A cysteine in a loop stood out at this site, amid a surface rich in lysine and arginine. The target was an Spx/MgsR family RNA polymerase-binding regulatory protein from Hirschia, possibly a single domain of it, and the binder was an 87-residue minibinder. Every structure and outcome here came from prediction, and no binding was measured.

Target sequence: MIKMTGLKSCDTCRKAQKWLKENELEFSYRDVKADGVPVQDLEKYVAELGWEKVINKASKTWRELNDDQKSDIDASKAVALLQDNPSLMKRPLFEIGDKLVLGFRDAQKEEILSLK

Starting binder: DEEDVIEVAQTIFEEIIEEDDFDIDESDIEDMGLDEEEFYYLLYLIEKRIIKVARKKSSKKGRKILRKLIRIYFKIRKYVYKKFLKR

The predicted pose of the binder on its target:
């Protein structure tokens, strides 16, 4: 029912999986690197949330991009950047039906429980 | 290095102004890829911004910015304590 996209090495993603199990919430898990994220999913995430919310501009991966890569970003360019650099994507991301929940704080936990 | 920290701080400040609901979690902080000394410098830069905003005349927008800065400051400080001091 819940689709979670995360990264194996991310402590927050591991805590989220444990939390889902503890609350008896059925979920599937996808790793941004090992499994990859289909382009159509990236397009959905960028369209619904906006690329500024999906891309982590505070990340080391972002700082390693050149100035041209970081300028004049639109939805199409953001999807391309995320395809080439999966670590740019903020995580964990939860999909519950048509709804997207990004992050794993108390507000997101409340939102996940309310949508289940 | 110092330039990396300044860039991270600038990003945080811009996001706080541009997004009403901007927030970060532990995975966002981990992704910054900073070492312990760099995190201390980041906390210093955020604290400096908090003081600057707090000294300005009170406004609804300014109070929102101040609350977000303080929230993010303590999240990063908690992460740094857990990662580097708690061992």

The starting binder met the target mainly through helix 1, the following loop and helix 2. Each trial was built on and compared with the incumbent, the best design so far. Residues belong to the binder unless identified as the target's.

## Trial 1: K75T

K75T was computed to be favorable and became the incumbent. In helix 4, K75 had sat near the target's R105, while threonine made no steady contact. Relief of repulsion between positive charges was the likely benefit.

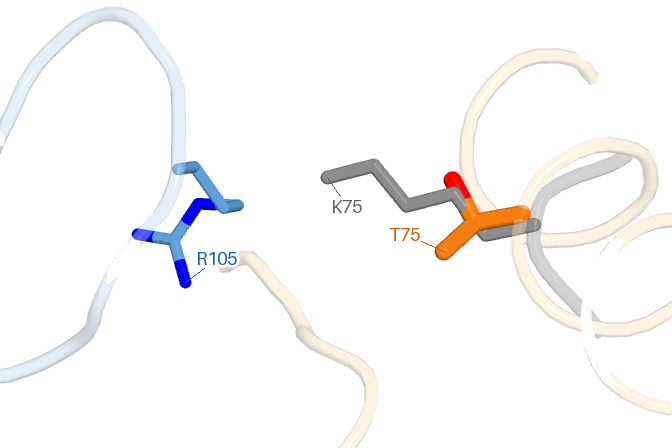
K75T beside the target's R105, with the old side chain gray, the new one orange and target residues blue. Here and below, any dashes link polar atoms that lie close in one sampled model; a bond that most other predictions lack is treated as absent in the text.

## Trial 2: E15Q, D25N, E26D

Together, E15Q, D25N and E26D were computed to be favorable and were carried forward. In helix 1, Q15 packed against the target's K57 in place of a salt bridge. Loop residue 25 left the target's F104 backbone and R105 to graze its R91. In helix 2, residue 26 traded a salt bridge with the target's K15 for slight contact with its T12. R71 also came near the target's R105. These mostly lost contacts did not explain the gain.

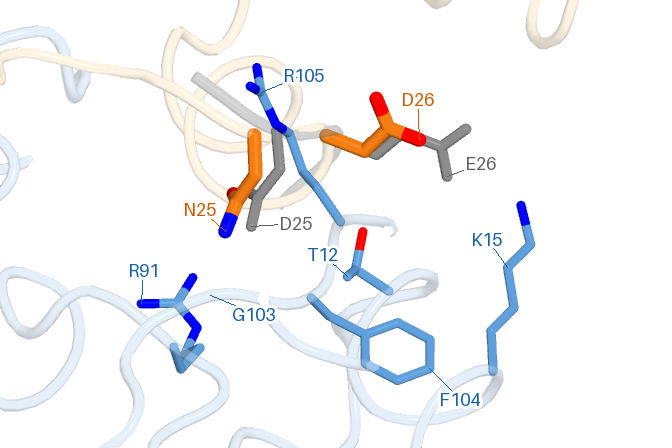
D25N and E26D with the target's T12, K15, R91, F104 and R105.

## Trial 3: E19A

E19A was computed to be neutral, and the incumbent stayed. The loop glutamate had only brushed the target's E52 and K53, so alanine, with no steady contact, apparently gave up little.

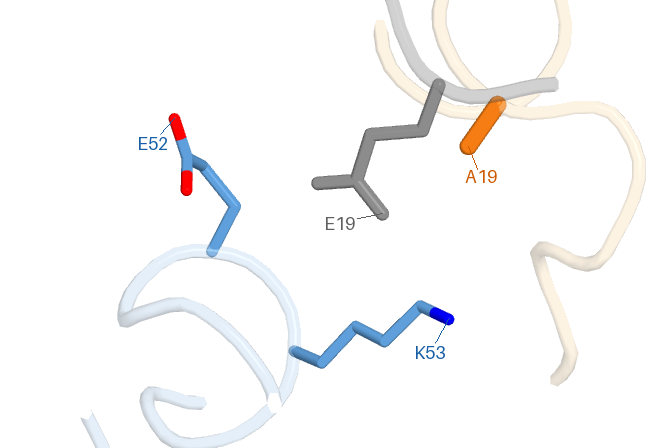
E19A near the target's E52 and K53.

## Trial 4: E18K, E19Q

The pair E18K and E19Q was computed to be favorable, giving a new incumbent. Residue 18 in helix 1, previously without a steady partner, formed a salt bridge with the target's E52. Q19 hydrogen-bonded to that residue's backbone and packed against the target's K53, while D23 gained a backbone hydrogen bond to the target's K90. A cation and an amide plausibly suited this acidic spot better than glutamates, though neither change was tested alone.

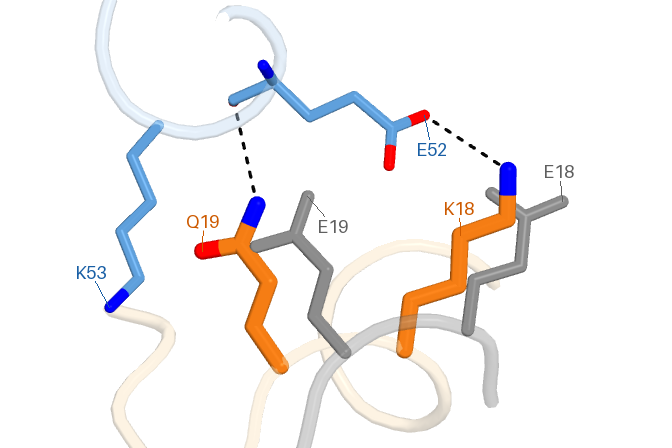
E18K and E19Q with the target's E52 and K53.

## Trial 5: D21F

D21F was computed to be strongly unfavorable and was dropped. The loop aspartate had formed a salt bridge with the target's K53. Phenylalanine instead packed against the target's N56, A58 and K90, and D23 lost its backbone bond to that lysine. The ring probably displaced the loop without repaying the lost charge pair.

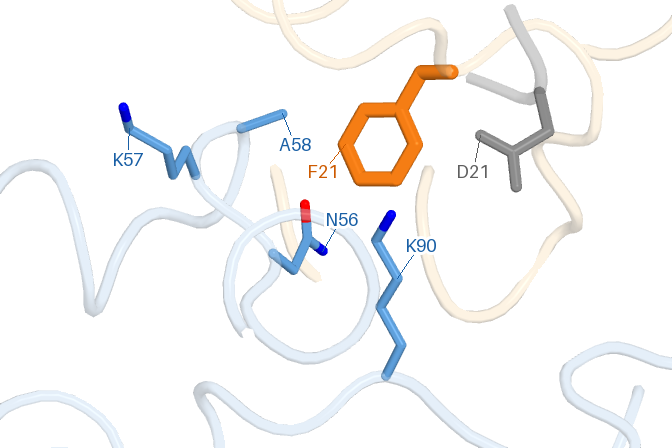
D21F with the target's N56, K57, A58 and K90, the old binder overlaid on the new pose.

## Trial 6: Q15R, S27V

Combining Q15R and S27V was computed to be strongly unfavorable, so neither was kept. Q15 had lightly touched the target's E52 and K57; arginine bonded to the backbone of the former but brought positive charge near the target's K90. In helix 2, valine packed on the target's C10, T12 and R91 but lacked serine's hydrogen bond to that arginine. Hydrogen bonds from Q19, D23 and T75 to the target also disappeared. Repulsion or the missing hydroxyl could have been responsible.

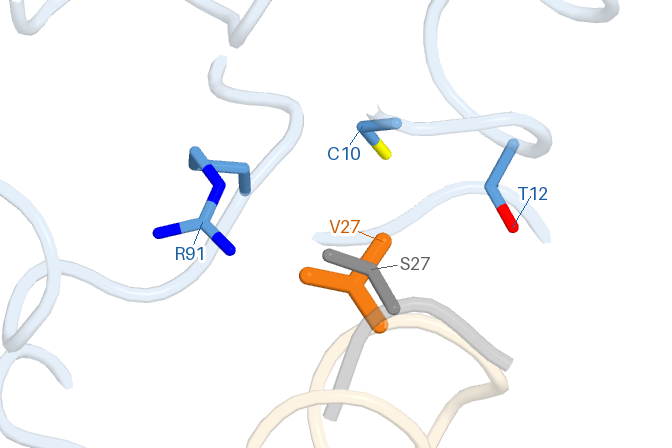
S27V with the target's C10, T12 and R91.

## Trial 7: E14K, N25D, S27D

E14K, N25D and S27D were computed to be strongly unfavorable as a set and were discarded. Residue 14 in helix 1 had no steady contact in either form. N25 had packed on the target's T12 and bonded to its R91 backbone, whereas aspartate only grazed both. D27 stayed against the target's C10 but exchanged the bond to R91 for bonds to the target's D11 backbone and T12. D23, D28 and T75 lost hydrogen bonds too, suggesting a wider disturbance.

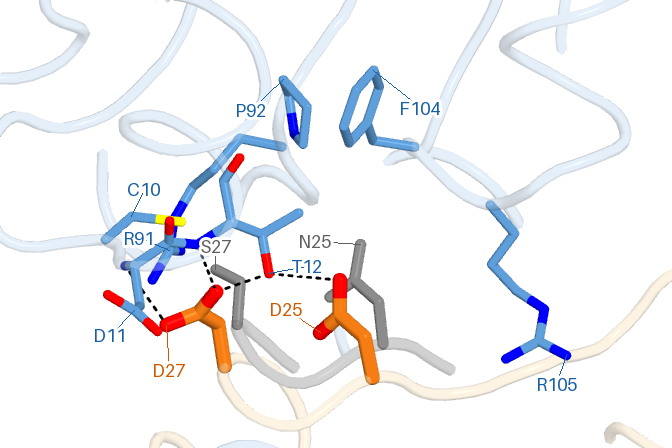
S27D and N25D with the target's C10, D11, T12, R91 and R105.

## Trial 8: N25D

Alone, N25D was computed to be unfavorable, and asparagine was retained. Aspartate left the target's T12 and R91 for its F104 backbone and R105. Q19 and D23 lost hydrogen bonds, and S27 switched to the backbone of the target's R91. Asparagine can donate a side-chain hydrogen bond where aspartate cannot, which may have held the loop in place. This reversal suggested that D25N had contributed in trial 2.

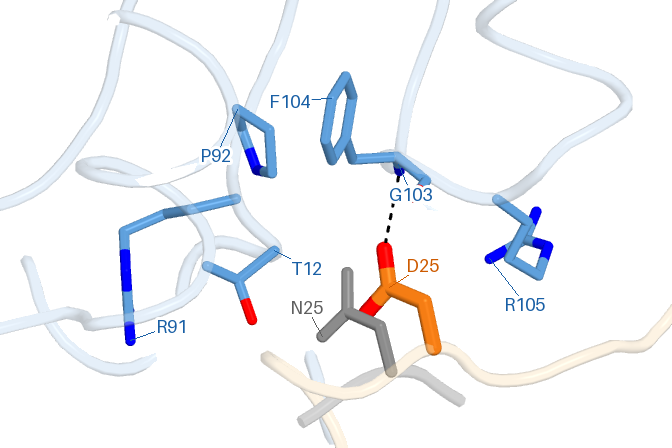
N25D with the target's T12, R91, F104 and R105.

## Trial 9: E30K

E30K was computed to be favorable and joined the incumbent. Both side chains at this helix 2 position only skimmed the target's S9, so the contacts offered no explanation. E30 had lain near the target's D11 in the starting design, making a better charge match possible but unproven.

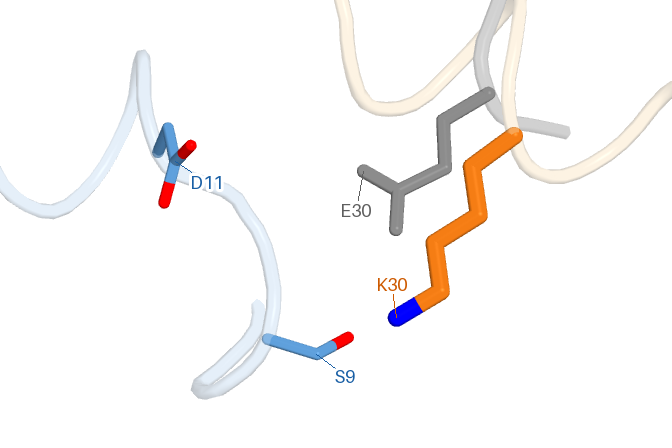
E30K near the target's S9 and D11.

## Trial 10: V5A, K57A

V5A with K57A was computed to be unfavorable and was set aside. Neither binder position, in helix 1 and a later loop respectively, steadily touched the target before or after. Yet D4 and E7 lost hold of the target's R63, and K78 approached the target's like-charged K15. New packing by Q15 and F22 on the target's K57 and A58 evidently did not compensate. The effect seemed indirect, perhaps a shift of helix 1.

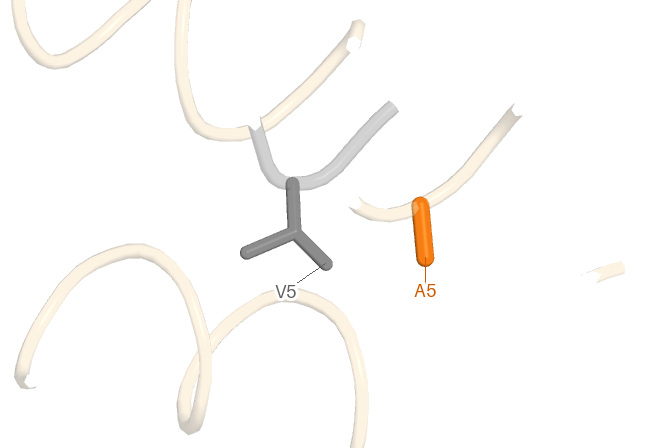
V5A with the old binder overlaid on the new pose and no target residue close enough to draw.

## Trial 11: D23E

D23E was computed to be unfavorable, leaving the incumbent in place. Glutamate kept this loop position's salt bridge with the target's R105 and backbone bond to its K90. However, I24 and T75 lost hydrogen bonds to the target's R105, as did D28 to its N56. The extra methylene probably preserved the charge pair at its neighbors' expense.

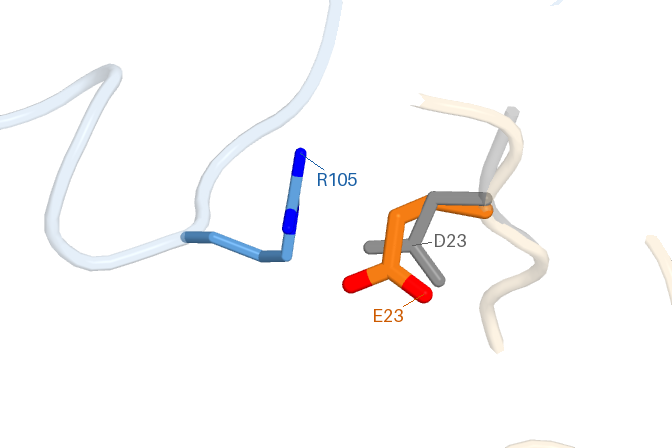
D23E beside the target's R105.

## Trial 12: D4N, E7I, T11V

D4N, E7I and T11V, all in helix 1, were computed to be neutral together and were not adopted. N4 replaced a salt bridge to the target's R63 with a hydrogen bond, and I7 packed on that arginine as glutamate had, although V8 lost contact with it. V11, like threonine, rested on the target's K57 and A58. Similar packing may have been enough here.

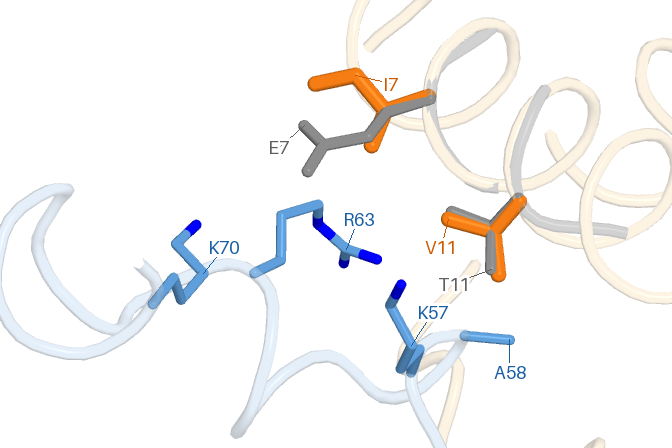
T11V and E7I with the target's K57, A58, R63 and K70.

## Trial 13: K18R

K18R was computed to make no real difference, so lysine stayed. Arginine kept the salt bridge with the target's E52 and avoided lysine's closeness to the target's K57. Either cation appeared to serve.

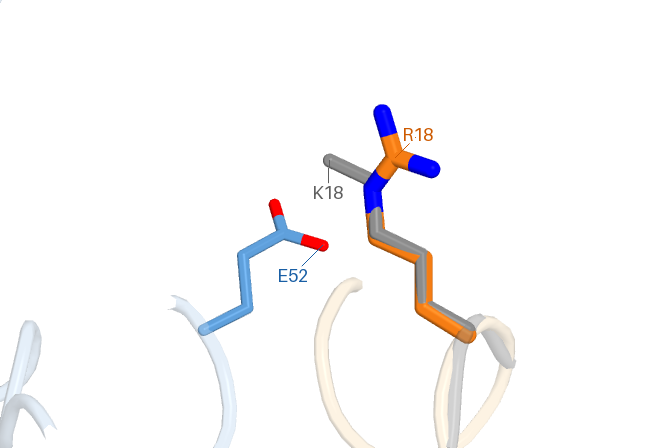
K18R beside the target's E52.

## Trial 14: S27T, D31E

S27T and D31E in helix 2 were computed to be jointly unfavorable and were not kept. Threonine still packed on the target's C10 but bonded to the backbone of its R91. E31 retained aspartate's links to the target's K60 and R91, adding a salt bridge to its K33 and packing on its S59. Meanwhile, K78 neared the target's K15. Despite the added contacts, one or both larger side chains may have fitted less well.

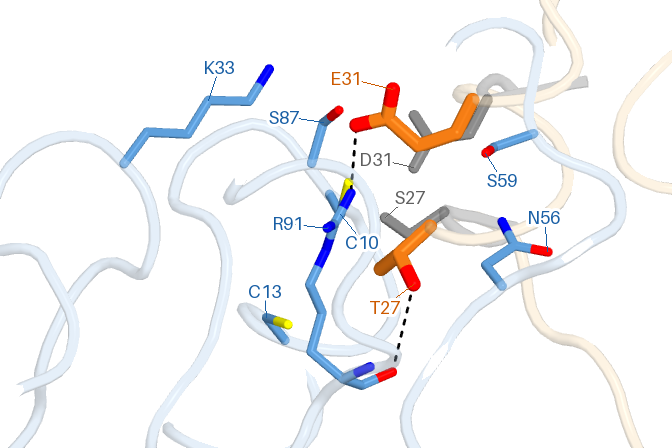
D31E and S27T with the target's C10, K33, S59 and R91.

## Trial 15: E7I, I24V, E37D

The combination of E7I, I24V and E37D was computed to be neutral, and the incumbent remained. I7 again preserved packing on the target's R63. Loop residue 24 lost its backbone bond to the target's R105 and only brushed that residue and the target's K90, at no evident net cost. Residue 37 in helix 3 had no steady contact either way.

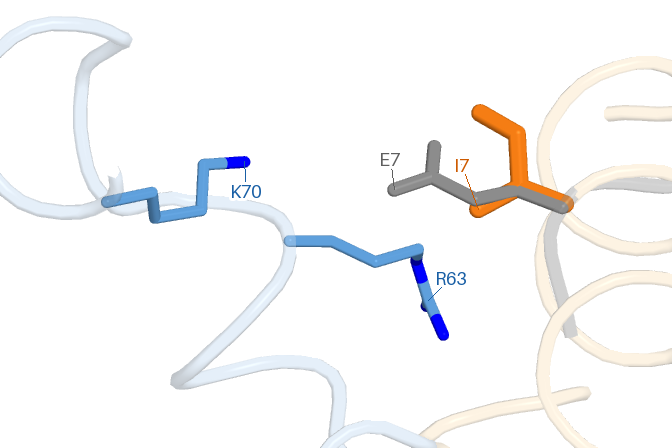
E7I near the target's R63 and K70.

## Trial 16: D4N

By itself, D4N was computed to be neutral and was not taken up. Asparagine packed on the target's R63 without aspartate's salt bridge, suggesting that this charge pair added little.

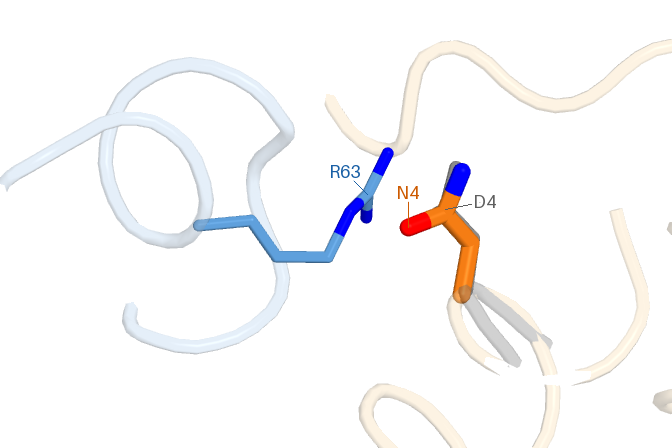
D4N beside the target's R63.

## Trial 17: T11V

T11V was computed to leave matters about the same, so threonine remained. The similarly shaped valine kept the packing on the target's K57 and A58, although V8 lost contact with the target's R63. The hydroxyl seemed dispensable.

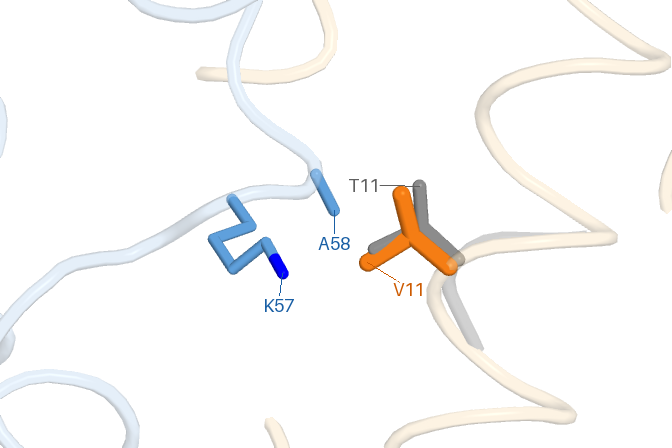
T11V with the target's K57 and A58.

## The best design

The overall best was the incumbent from trial 9, carrying E15Q, E18K, E19Q, D25N, E26D, E30K and K75T. It was computed to be far more favorable than the start, with a confidently predicted interface.

Final binder: DEEDVIEVAQTIFEQIIKQDDFDINDSDIKDMGLDEEEFYYLLYLIEKRIIKVARKKSSKKGRKILRKLIRIYFTIRKYVYKKFLKR

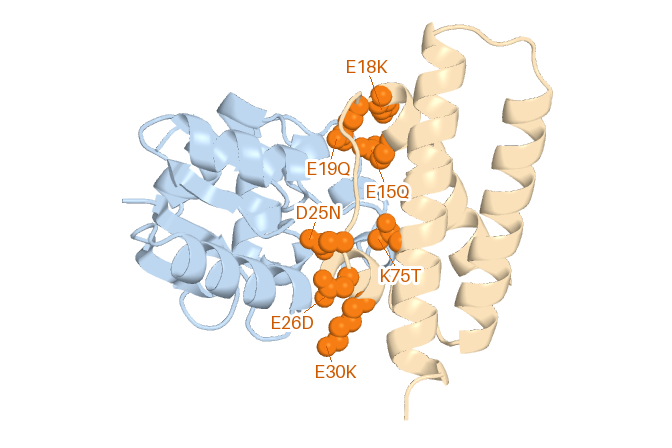
The final complex, with the target pale blue, the binder pale orange and side chains that differ from the start as orange spheres.

## What the predictions favored

The predictions favored a closely fitted polar loop and helix 2: aspartate at 21 facing the target's K53, aspartate at 23 facing its R105, and asparagine at 25 against its T12 and R91. S27 lay against the target's C10, while D28 and D31 paired with its K90 and R91. Every replacement of S27 fared worse, though always alongside other changes.

Near the target's E52, the favored design had lysine at 18, where arginine did as well, and glutamines at 15 and 19. Threonine was preferred to lysine at 75, near the target's R105, and lysine to glutamate at 30. Positions 4, 7 and 11 tolerated other side chains that kept their packing.

The predictions argued against an aromatic ring at 21, a longer acid at 23, an acid at 25, and trimming the binder's V5 and K57 together. Even on this basic surface, they favored well-placed charges and hydrogen bonds over simply adding acids or contacts.